# Reading an Acylphosphatase Surface, One Change at a Time

An arginine dominates this site. It sits in a helix of a bacterial acylphosphatase, close to a glycine-rich loop, and it carries a positive charge that a partner can answer. Acylphosphatases are small enzymes that hydrolyse acyl phosphates, and a conserved arginine helps them hold the phosphate group.

Target, acylphosphatase: MTATWQIVVHGLVQGVGFRAACVVEARRIGLAGWVRNRRDGTVEAIAHGEAEQLLALCEWMRQGPPGAQVSSCDVDRTWVAELPLKGFEQRASI

Starting binder, a 63-residue minibinder: MTAREREREHELLEELSDIADELYLQLVAARRGGRRRDARRTDRAYREPRKLGARSFRKLFMA

The predicted pose of the binder on its target:
């Protein structure tokens, strides 16, 4: 059973290659979705796939790439309709 | 902090984020290609500039 999660990480997470690393990791896991920076200093991912895949991405995001210092990770199920049907990409910051 | 200062900070963080993303991708590519010297050099650049902050990182890679 697939689901769509919103994952938001807080901390020292921008300026450390988080978006690029997240794209690499999400594609390796096999998730669809996207990642972006937010003006509040967070990194936001919307990911779609199996629960096991989503949990794997969340676990990776709690660590992040070298240089990241993740202070918290918020996970919510979401029903966002505008998801890529395949692939995982970086989106424009907001 | 003023609105102008906040906007300047966001611009610098986005610039640093773009640079760090590029260095990360170069590191991944070098490791996949077995280019150990290039991977070590890229890893060093990726780690060291971030310790100096956004302004210092930009000076190293954009000046």
């Amino acid at each position: 059973m697939t689901a769509t999660w919103q994952i938001v990480v807080h901390g020292l997470v921008q300026g450390v290659g988080f978006r690029a690393a997240c794209v690499v990791e999400a594609r390796r896991i096999g998730l669809a979705g996207w990642v972006r920076n937010r003006r509040d200093g967070t990194v936001e991912a919307i990911a779609h796939g199996e629960a096991e895949q989503l949990l794997a991405l969340c676990e990776w995001m709690r660590q992040g790439p070298p240089g990241a210092q993740v202070s918290s990770c918020d996970v919510d199920r979401t029903w966002v309709a505008e998801l890529p049907l395949k692939g995982f990409e970086q989106r424009a910051s907001i | 902090m003023t609105a102008r200062e906040r906007e300047r900070e966001h611009e610098l963080l986005e610039e640093l984020s773009d640079i760090a993303d590029e260095l990360y991708l170069q590191l991944v590519a070098a490791r996949r290609g077995g280019r150990r010297r290039d991977a070590r050099r890229t890893d060093r650049a990726y780690r060291e500039p971030r310790k100096l902050g956004a302004r210092s990182f930009r000076k190293l890679f954009m000046a």

The arginine is the target's R19. Around it lie the loop G11 to G17, the helix residues A20 and A21, the strand residues N37 and Q90, a second arginine at R39, and the loop P65 to G67. The binder meets this surface with two helices. On helix 1, E14, D18 and D21 form salt bridges with target R19, E7 forms one with target R39, and S17 hydrogen-bonds to target G15 and N37. On helix 2, Y46 and R50 reach target V16 and P66.

The structures and the verdicts on binding below all come from computer modelling; nothing here has been measured. Each mutant is compared with the running best, which is replaced only when a mutant is predicted to bind more tightly.

## 1. Y46→I

Binder Y46, on helix 2, hydrogen-bonds to the backbone of target V16 and P66 and rests against P66. The change puts a branched aliphatic side chain there. Can isoleucine hold this spot?

Prediction: the mutant is predicted to bind more weakly, and the running best stays. I46 keeps no steady contact with the target, and R50 also loses its contact with V16. Isoleucine has neither an aromatic ring nor a hydroxyl, which probably explains the loss.

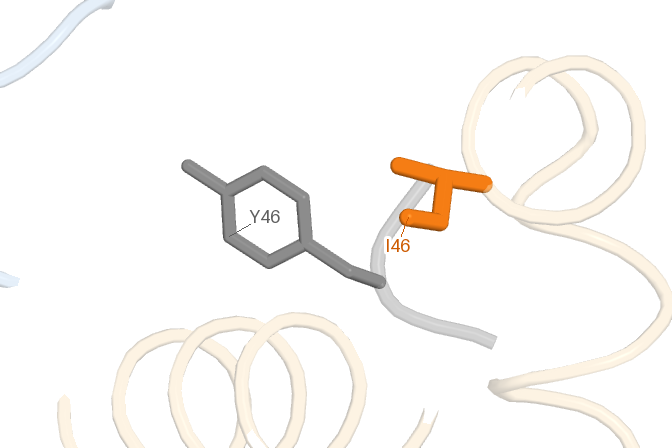
Y46→I, with the old side chain gray, the new one orange and the old binder laid onto the new pose; no target residue (blue elsewhere) is close enough to be drawn. The close-ups each come from a single predicted structure, whose polar contacts are dashed; the text counts only contacts that most of the models share.

## 2. L16→I, A20→G, L25→F

These three positions lie on helix 1. L16 only grazes target G15, A20 sits against V16, and L25 rests on target A20. What happens when one side chain is reshaped, one removed and one enlarged?

Prediction: this mutant is predicted to bind far more weakly, so the running best stands. The model no longer places the binder reliably, leaving no new contacts to read. Glycine has no side chain to offer V16, which may contribute, but the three changes cannot be separated.

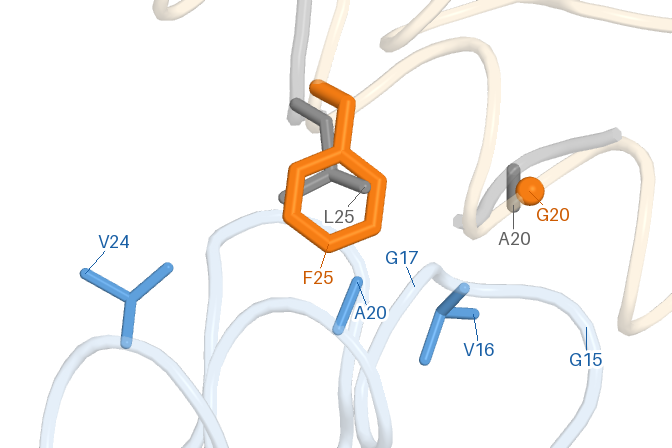
L25→F and A20→G, with target G15, V16, G17, A20 and V24.

## 3. L13→Q, D18→L, D21→E

L13 lightly touches target Q14 and G15. D18 forms a salt bridge with R19. D21 does too, while also contacting target A20 and hydrogen-bonding to its backbone. Does the site accept a polar 13, an uncharged 18 and a longer acid at 21?

Prediction: far weaker binding is predicted, and the running best is kept. No dependable pose emerges. Leucine at 18 gives up a negative charge facing R19, a plausible part of the cost, though the blame stays shared.

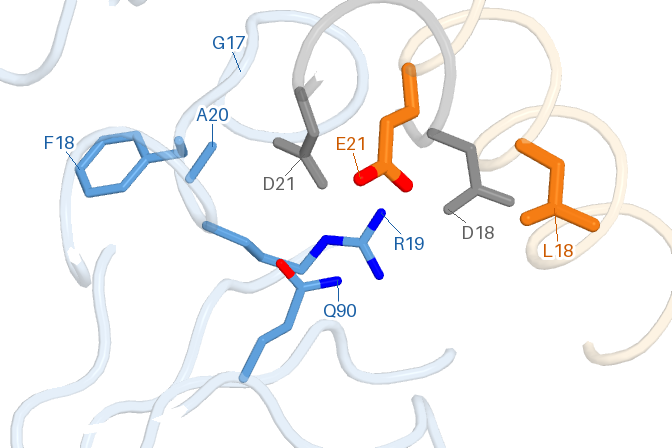
D21→E and D18→L, laid onto the earlier design's pose, with target G17, F18, R19, A20 and Q90.

## 4. L16→M

L16 has only a light touch on target G15. Methionine is also nonpolar, but unbranched and more flexible. Does so modest a change register?

Prediction: the mutant is predicted to bind more tightly, and M16 is carried forward. Its own contact with G15 is as light as before, so the contacts do not explain the gain.

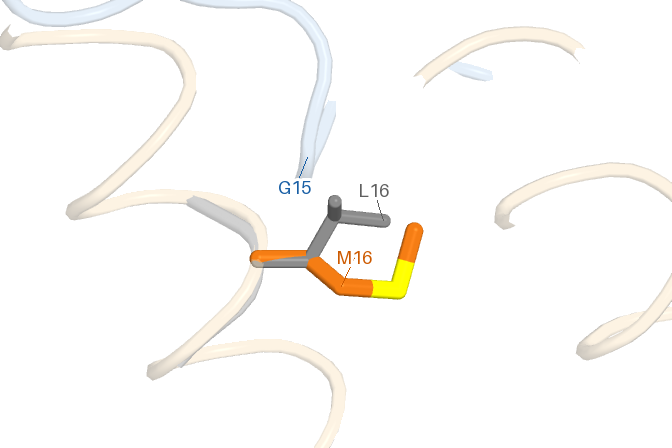
L16→M, with target G15.

## 5. H10→L, E15→A, F57→N

H10 hydrogen-bonds to target R39 and lies against it. E15, also on helix 1, and F57, on helix 2, have no steady contact with the target. The changes make 10 greasy, 15 small and neutral, and 57 polar. Where does that leave the binder?

Prediction: this one is predicted to bind far more tightly, and all three changes are carried forward. L10 still lies against R39, N57 now meets target L12, and F61 gains contact with D40 and G41, while Y46 loses its contact with P66. The changes came together, so none can claim the gain.

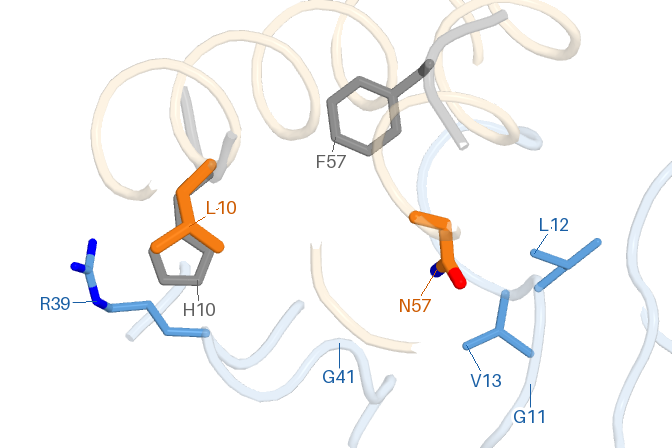
H10→L and F57→N, with target G11, L12, V13, R39 and G41.

## 6. D21→E

In the running best, D21 forms a salt bridge with target R19, contacts R19 and A20, and hydrogen-bonds to A20's backbone and to Q90. Glutamate keeps the charge and adds one carbon. Is the charge enough?

Prediction: the mutant is predicted to bind far more weakly, and D21 stays. E21 keeps the salt bridge and the hydrogen bond to Q90, and adds contact with G17, but its backbone partner shifts from A20 to R19. Elsewhere, Y24 loses P65 and Y46 loses its hydrogen bond to P66. The extra length probably fits poorly here, although the contacts alone hardly account for so large a drop.

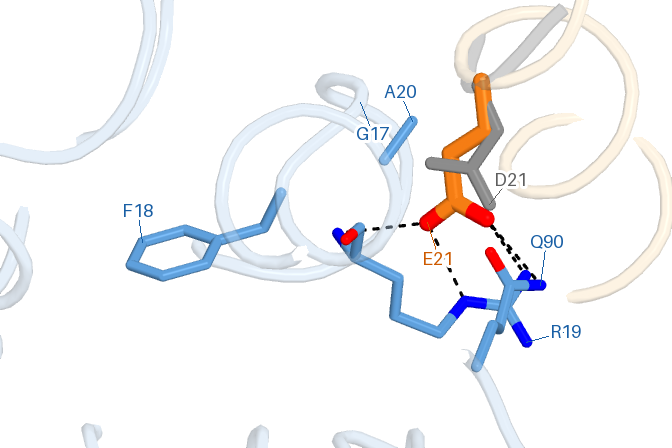
D21→E, with target G17, F18, R19, A20 and Q90.

## 7. R6→S, E14→R, F61→Y

R6 barely reaches target R39. E14 forms a salt bridge with R19 and hydrogen-bonds to N37 and S93. F61 lies against D40 and G41. What follows from shortening 6, reversing the charge at 14 and adding a hydroxyl at 61?

Prediction: binding is predicted to be far weaker, and the running best is unchanged. The modelled placement is unreliable. Arginine at 14 would set positive charge near target R19, a likely source of repulsion, but no change is tested alone.

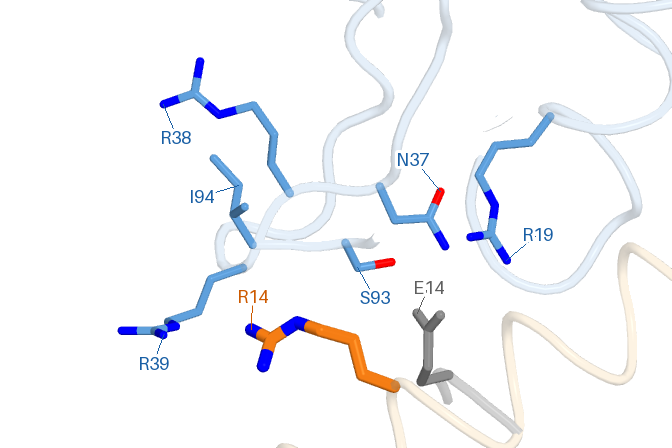
E14→R, with target R19, N37, R38, R39, S93 and I94.

## 8. E7→K, S17→A, N57→Q

E7 forms a salt bridge with target R39. S17 hydrogen-bonds to the backbone of G15 and to N37. N57 touches L12. Could a longer amide at 57 make up for the changes at 7 and 17?

Prediction: the mutant is predicted to bind far more weakly and is set aside. Q57 does gain contact with Q14 and hydrogen bonds to the backbone of G11 and Q14. K7, however, has no steady contact, A17 keeps only loose ones, and E14 loses N37. Lysine's positive charge is likely unwelcome beside R39, though the three effects remain mixed.

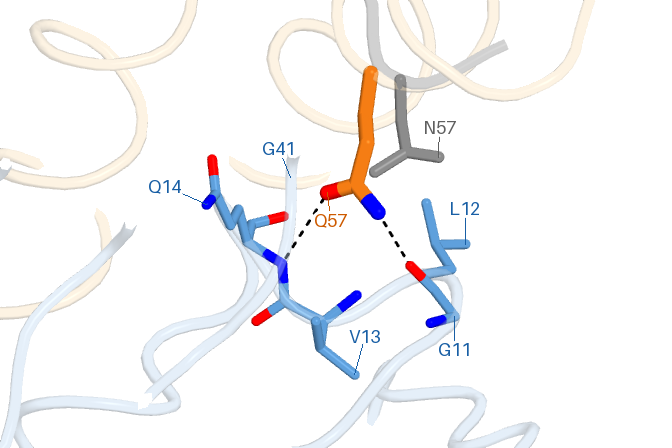
N57→Q, with target G11, L12, V13, Q14 and G41.

## 9. D21→E, Y24→V, R58→M

D21 again gives up its place beside target R19, A20 and Q90. Y24 lies against target A20, A21 and P65, and R58 has no steady contact. Do the new partners change the picture for glutamate at 21?

Prediction: they do not; far weaker binding is predicted, and the running best holds. The binder has no trustworthy placement. D21→E alone already carries a large predicted penalty, so it may account for the result, and the parts played by V24 and M58 stay unknown.

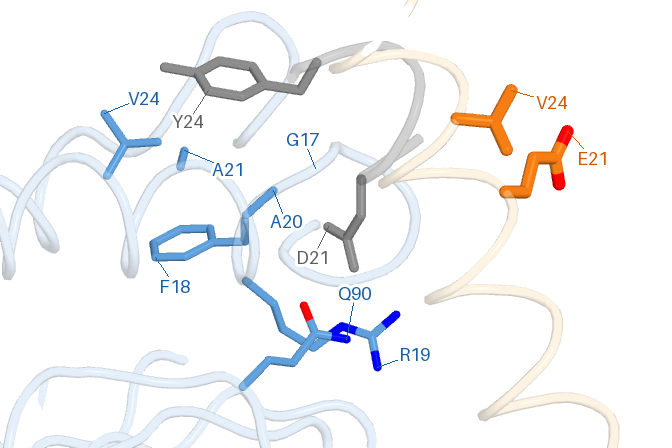
D21→E and Y24→V, laid onto the earlier design's pose, with target G17, F18, R19, A20, A21, V24 and Q90.

## 10. E7→Q, D18→E, D21→W

Each of these acids forms a salt bridge, E7 with target R39, and D18 and D21 with R19. The changes neutralise 7, lengthen 18 and put a large aromatic at 21. Can the site do with less charge?

Prediction: this mutant is predicted to bind far more weakly, and the running best remains. No settled pose is found. Tryptophan is bulky and uncharged where a small acid faced R19, a probable problem, but the other changes may add to it.

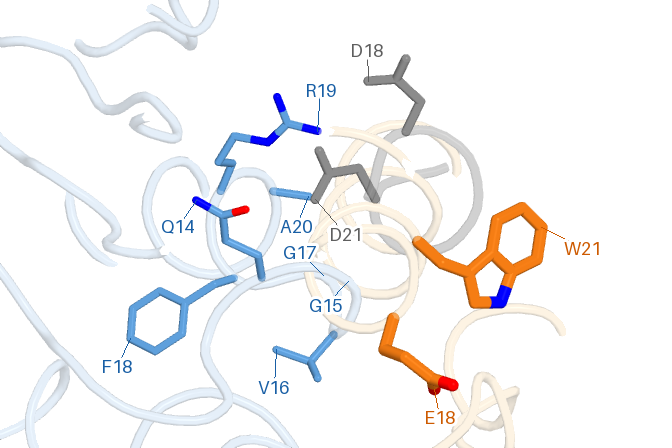
D21→W and D18→E, laid onto the earlier design's pose, with target Q14, G15, V16, G17, F18, R19 and A20.

## 11. S17→A, D21→L, A54→M

S17 hydrogen-bonds to target G15 and N37, D21 holds R19, A20 and Q90, and A54 just grazes L12. All three changes give nonpolar side chains. Does a greasier face suit this surface?

Prediction: far weaker binding is predicted, and nothing is carried forward. The model cannot settle the binder on the site. Leucine cannot replace aspartate's charge opposite R19, which likely matters, though the changes were not tried separately.

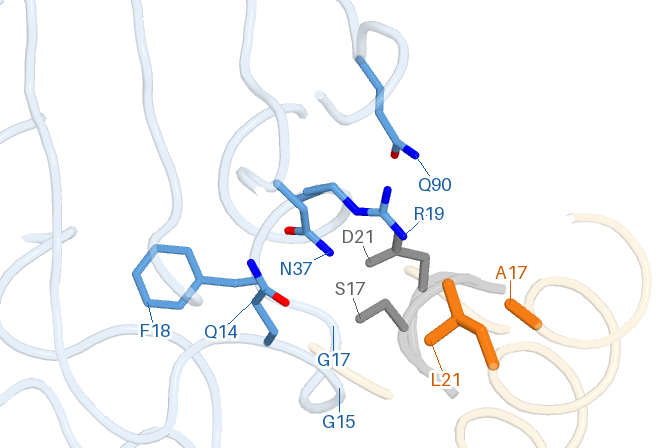
D21→L and S17→A, laid onto the earlier design's pose, with target Q14, G15, G17, F18, R19, N37 and Q90.

## 12. E14→D, Y46→H, N57→K

E14 joins target R19, N37 and S93. Y46 contacts V16 and hydrogen-bonds to the backbone of V16 and P66. N57 touches L12. Will a shorter acid, a smaller ring and a positive charge serve as well?

Prediction: the mutant is predicted to bind far more weakly, and the running best stays in place. Its pose is too uncertain to interpret. Aspartate is one carbon shorter than glutamate and may not reach as well from 14, but that is only one of three candidates.

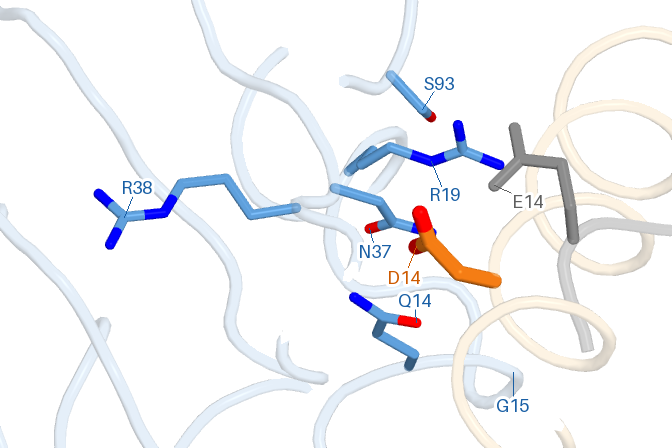
E14→D, laid onto the earlier design's pose, with target Q14, G15, R19, N37, R38 and S93.

## 13. L13→Q

L13 rests against target Q14. Glutamine is similar in size but polar. Since it would face another glutamine, is the exchange harmless?

Prediction: it is not; the mutant is predicted to bind far more weakly, and L13 is retained. No reliable placement survives. With only one change made, the loss belongs to it, and the likely reason is that a polar amide is a poor stand-in for leucine's greasy side chain.

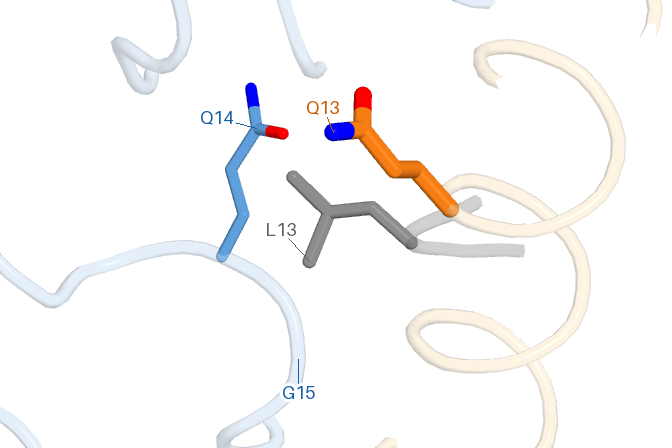
L13→Q, with target Q14 and G15.

## 14. L10→Q, R58→T, F61→Y

L10 lies against target R39, R58 has no steady contact, and F61 rests on D40 and G41. The changes bring an amide to 10, a short side chain to 58 and a hydroxyl to 61. Does more polarity help at this end of the interface?

Prediction: this combination is predicted to bind far more weakly, and the running best is kept. The binder's position cannot be modelled with confidence, so the contacts give no explanation, and no single change can be blamed.

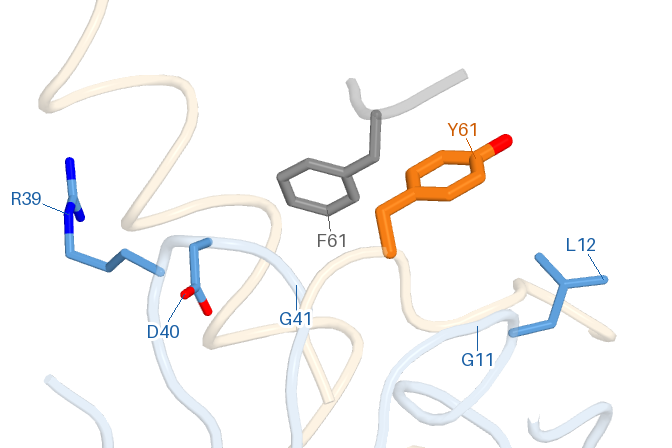
F61→Y, laid onto the earlier design's pose, with target G11, L12, R39, D40 and G41.

## 15. D21→K, Y46→W, A54→H

D21 pairs with target R19, Y46 meets V16 and P66, and A54 grazes L12. Here 21 reverses its charge, 46 takes a larger ring and 54 gains a ring. Can the site adapt?

Prediction: far weaker binding is predicted, and the running best stands. No convincing pose is produced. Lysine would set positive charge against R19, a likely cause of trouble. Tryptophan at 46 is not tested fairly in this company.

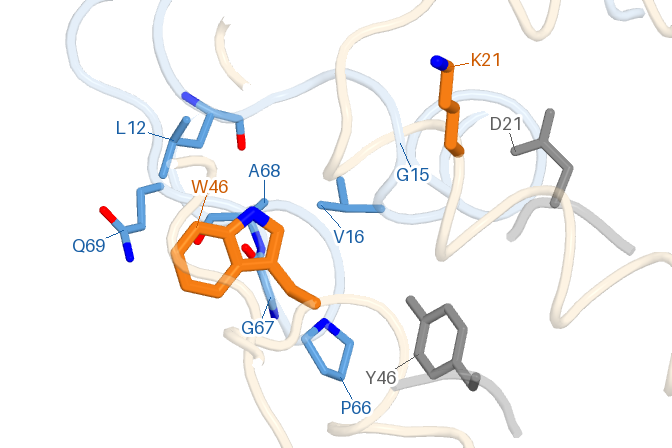
Y46→W and D21→K, laid onto the earlier design's pose, with target L12, G15, V16, P66, G67, A68 and Q69.

## 16. P49→T, G53→A, F61→Y

All three positions are on helix 2. P49 scarcely meets target G15, G53 has no steady contact, and F61 lies against D40 and G41. What do a threonine, an added methyl and an added hydroxyl bring?

Prediction: the mutant is predicted to bind more tightly, and all three changes are carried forward. A53 now touches G15, and Y61 keeps its contacts while hydrogen-bonding to the backbone of R39 and G41. S17's backbone also hydrogen-bonds to R19, A20 meets G15, and R50 meets P66. The new methyl and hydroxyl plausibly help, but their shares are unknown.

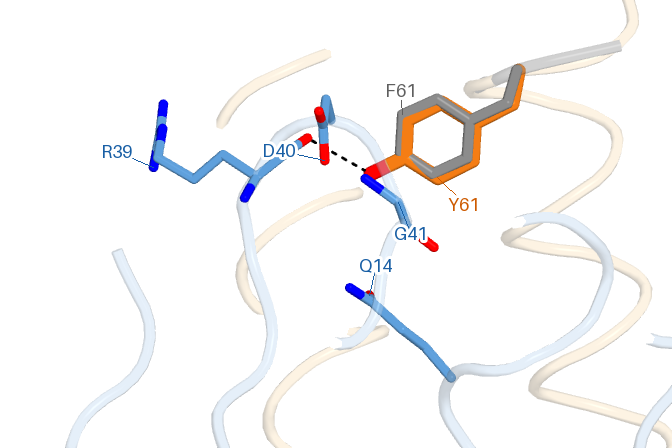
F61→Y, with target Q14, R39, D40 and G41.

## 17. L10→Y, S17→E, Y46→R

L10 now only skims target R39. S17 hydrogen-bonds to G15 and N37, and through its own backbone to R19. Y46 holds V16 and P66. Would a ring at 10, another acid near R19 and a positive charge at 46 strengthen the grip?

Prediction: the mutant is predicted to bind far more weakly and is not adopted, despite new contacts. Y10 engages R39, and E17 forms a salt bridge with R19. Yet R46 loses V16, E14 loses N37, and R50 loses P66. Arginine lacks the aromatic ring of Y46, which may be part of the cost.

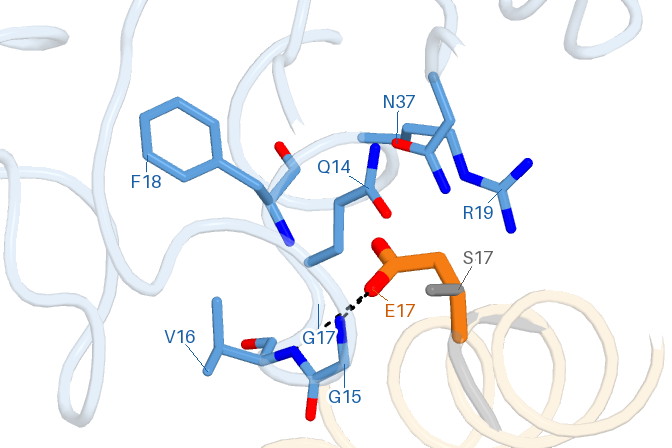
S17→E, with target Q14, G15, V16, G17, F18, R19 and N37.

## 18. M16→L, Y24→F, N57→F

M16 brushes target G15, Y24 lies against A20, A21 and P65, and N57 touches L12. The changes restore an earlier leucine, remove a hydroxyl and bring back a ring. Is anything important lost?

Prediction: the mutant is predicted to bind about as tightly, so the running best stays. F24 keeps all of Y24's contacts, and F57 adds G11 to L12, while R50 loses P66. Y24's hydroxyl had no recorded hydrogen bond to the target, so its removal is probably cheap.

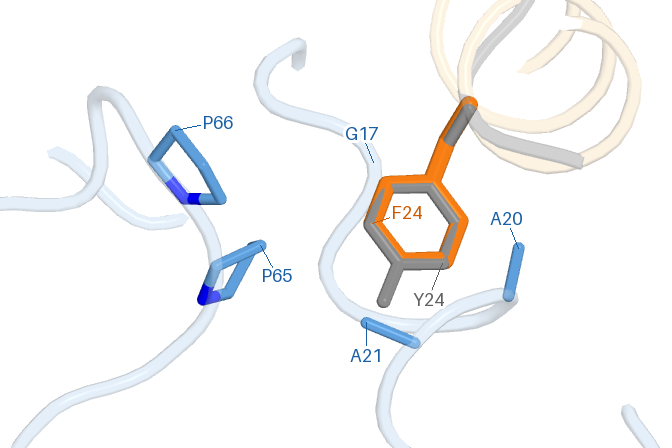
Y24→F, with target G17, A20, A21, P65 and P66.

## 19. Y46→F, N57→F, Y61→F

Y46 and Y61 both contact the target through their rings and hydrogen-bond to its backbone, Y46 at V16 and P66, Y61 at R39 and G41. N57 touches L12. How much do the hydroxyls matter if the rings remain?

Prediction: binding is predicted to be about the same, and the running best is not replaced. F46 still meets V16, and F61 still meets D40 and G41, but their hydrogen bonds are gone, and R50 loses P66. F57 reaches G11, L12 and G41. The retained rings, perhaps helped by F57, seem to offset the lost polar contacts.

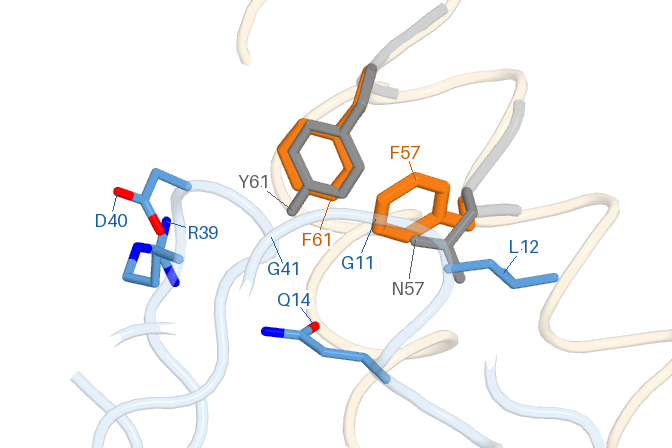
Y61→F and N57→F, with target G11, L12, Q14, R39, D40 and G41.

## The best design

The best design is mutant 16. It differs from the start by H10→L, E15→A, L16→M, P49→T, G53→A, F57→N and F61→Y, and is predicted to bind far more tightly than the start.

Final binder: MTARERERELELLEAMSDIADELYLQLVAARRGGRRRDARRTDRAYRETRKLAARSNRKLYMA

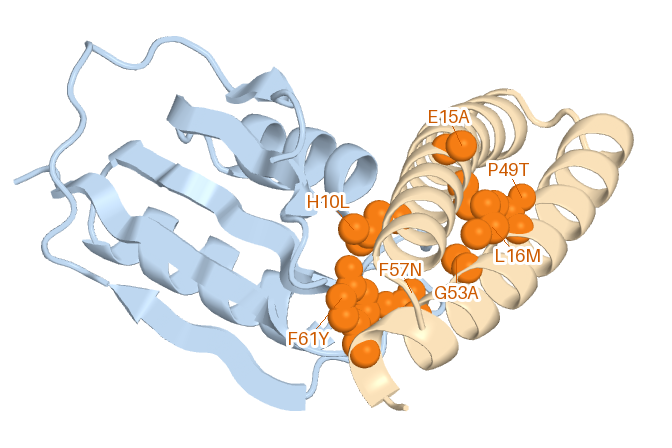
The whole final complex, with the target pale blue, the binder pale orange and the side chains that differ from the start as orange spheres.

## What this target wants from a binder

The predictions favor a first helix that brings negative charge to target R19. Position 21 is the clearest case: aspartate is favored, and even glutamate alone is predicted to cost a great deal. E14 and D18 also face R19, and E7 faces R39. Keeping these acids is sensible, though they were changed only alongside other residues.

Between the charges, the helix needs the right neighbors. Leucine is favored at 13, where glutamine alone is predicted to be very costly. Serine at 17 and alanine at 20 suit the modelled contacts, with less certainty because their replacements were never isolated. At 24, tyrosine or phenylalanine looks acceptable.

On helix 2, the predictions favor an aromatic ring at 46. Isoleucine alone weakens predicted binding, while phenylalanine, in company, does not. Position 61 likewise appears to accept tyrosine or phenylalanine beside D40 and G41. Position 57 seems tolerant of asparagine or phenylalanine near L12, and alanine at 53 belongs to a favorable set of changes.

What to avoid, then, is any replacement of D21, a polar residue at 13, and, more tentatively, positive charge facing R19 or R39. Nor should contacts be read as a verdict: E21 keeps its salt bridge and E17 gains one, yet both mutants are predicted to bind far more weakly.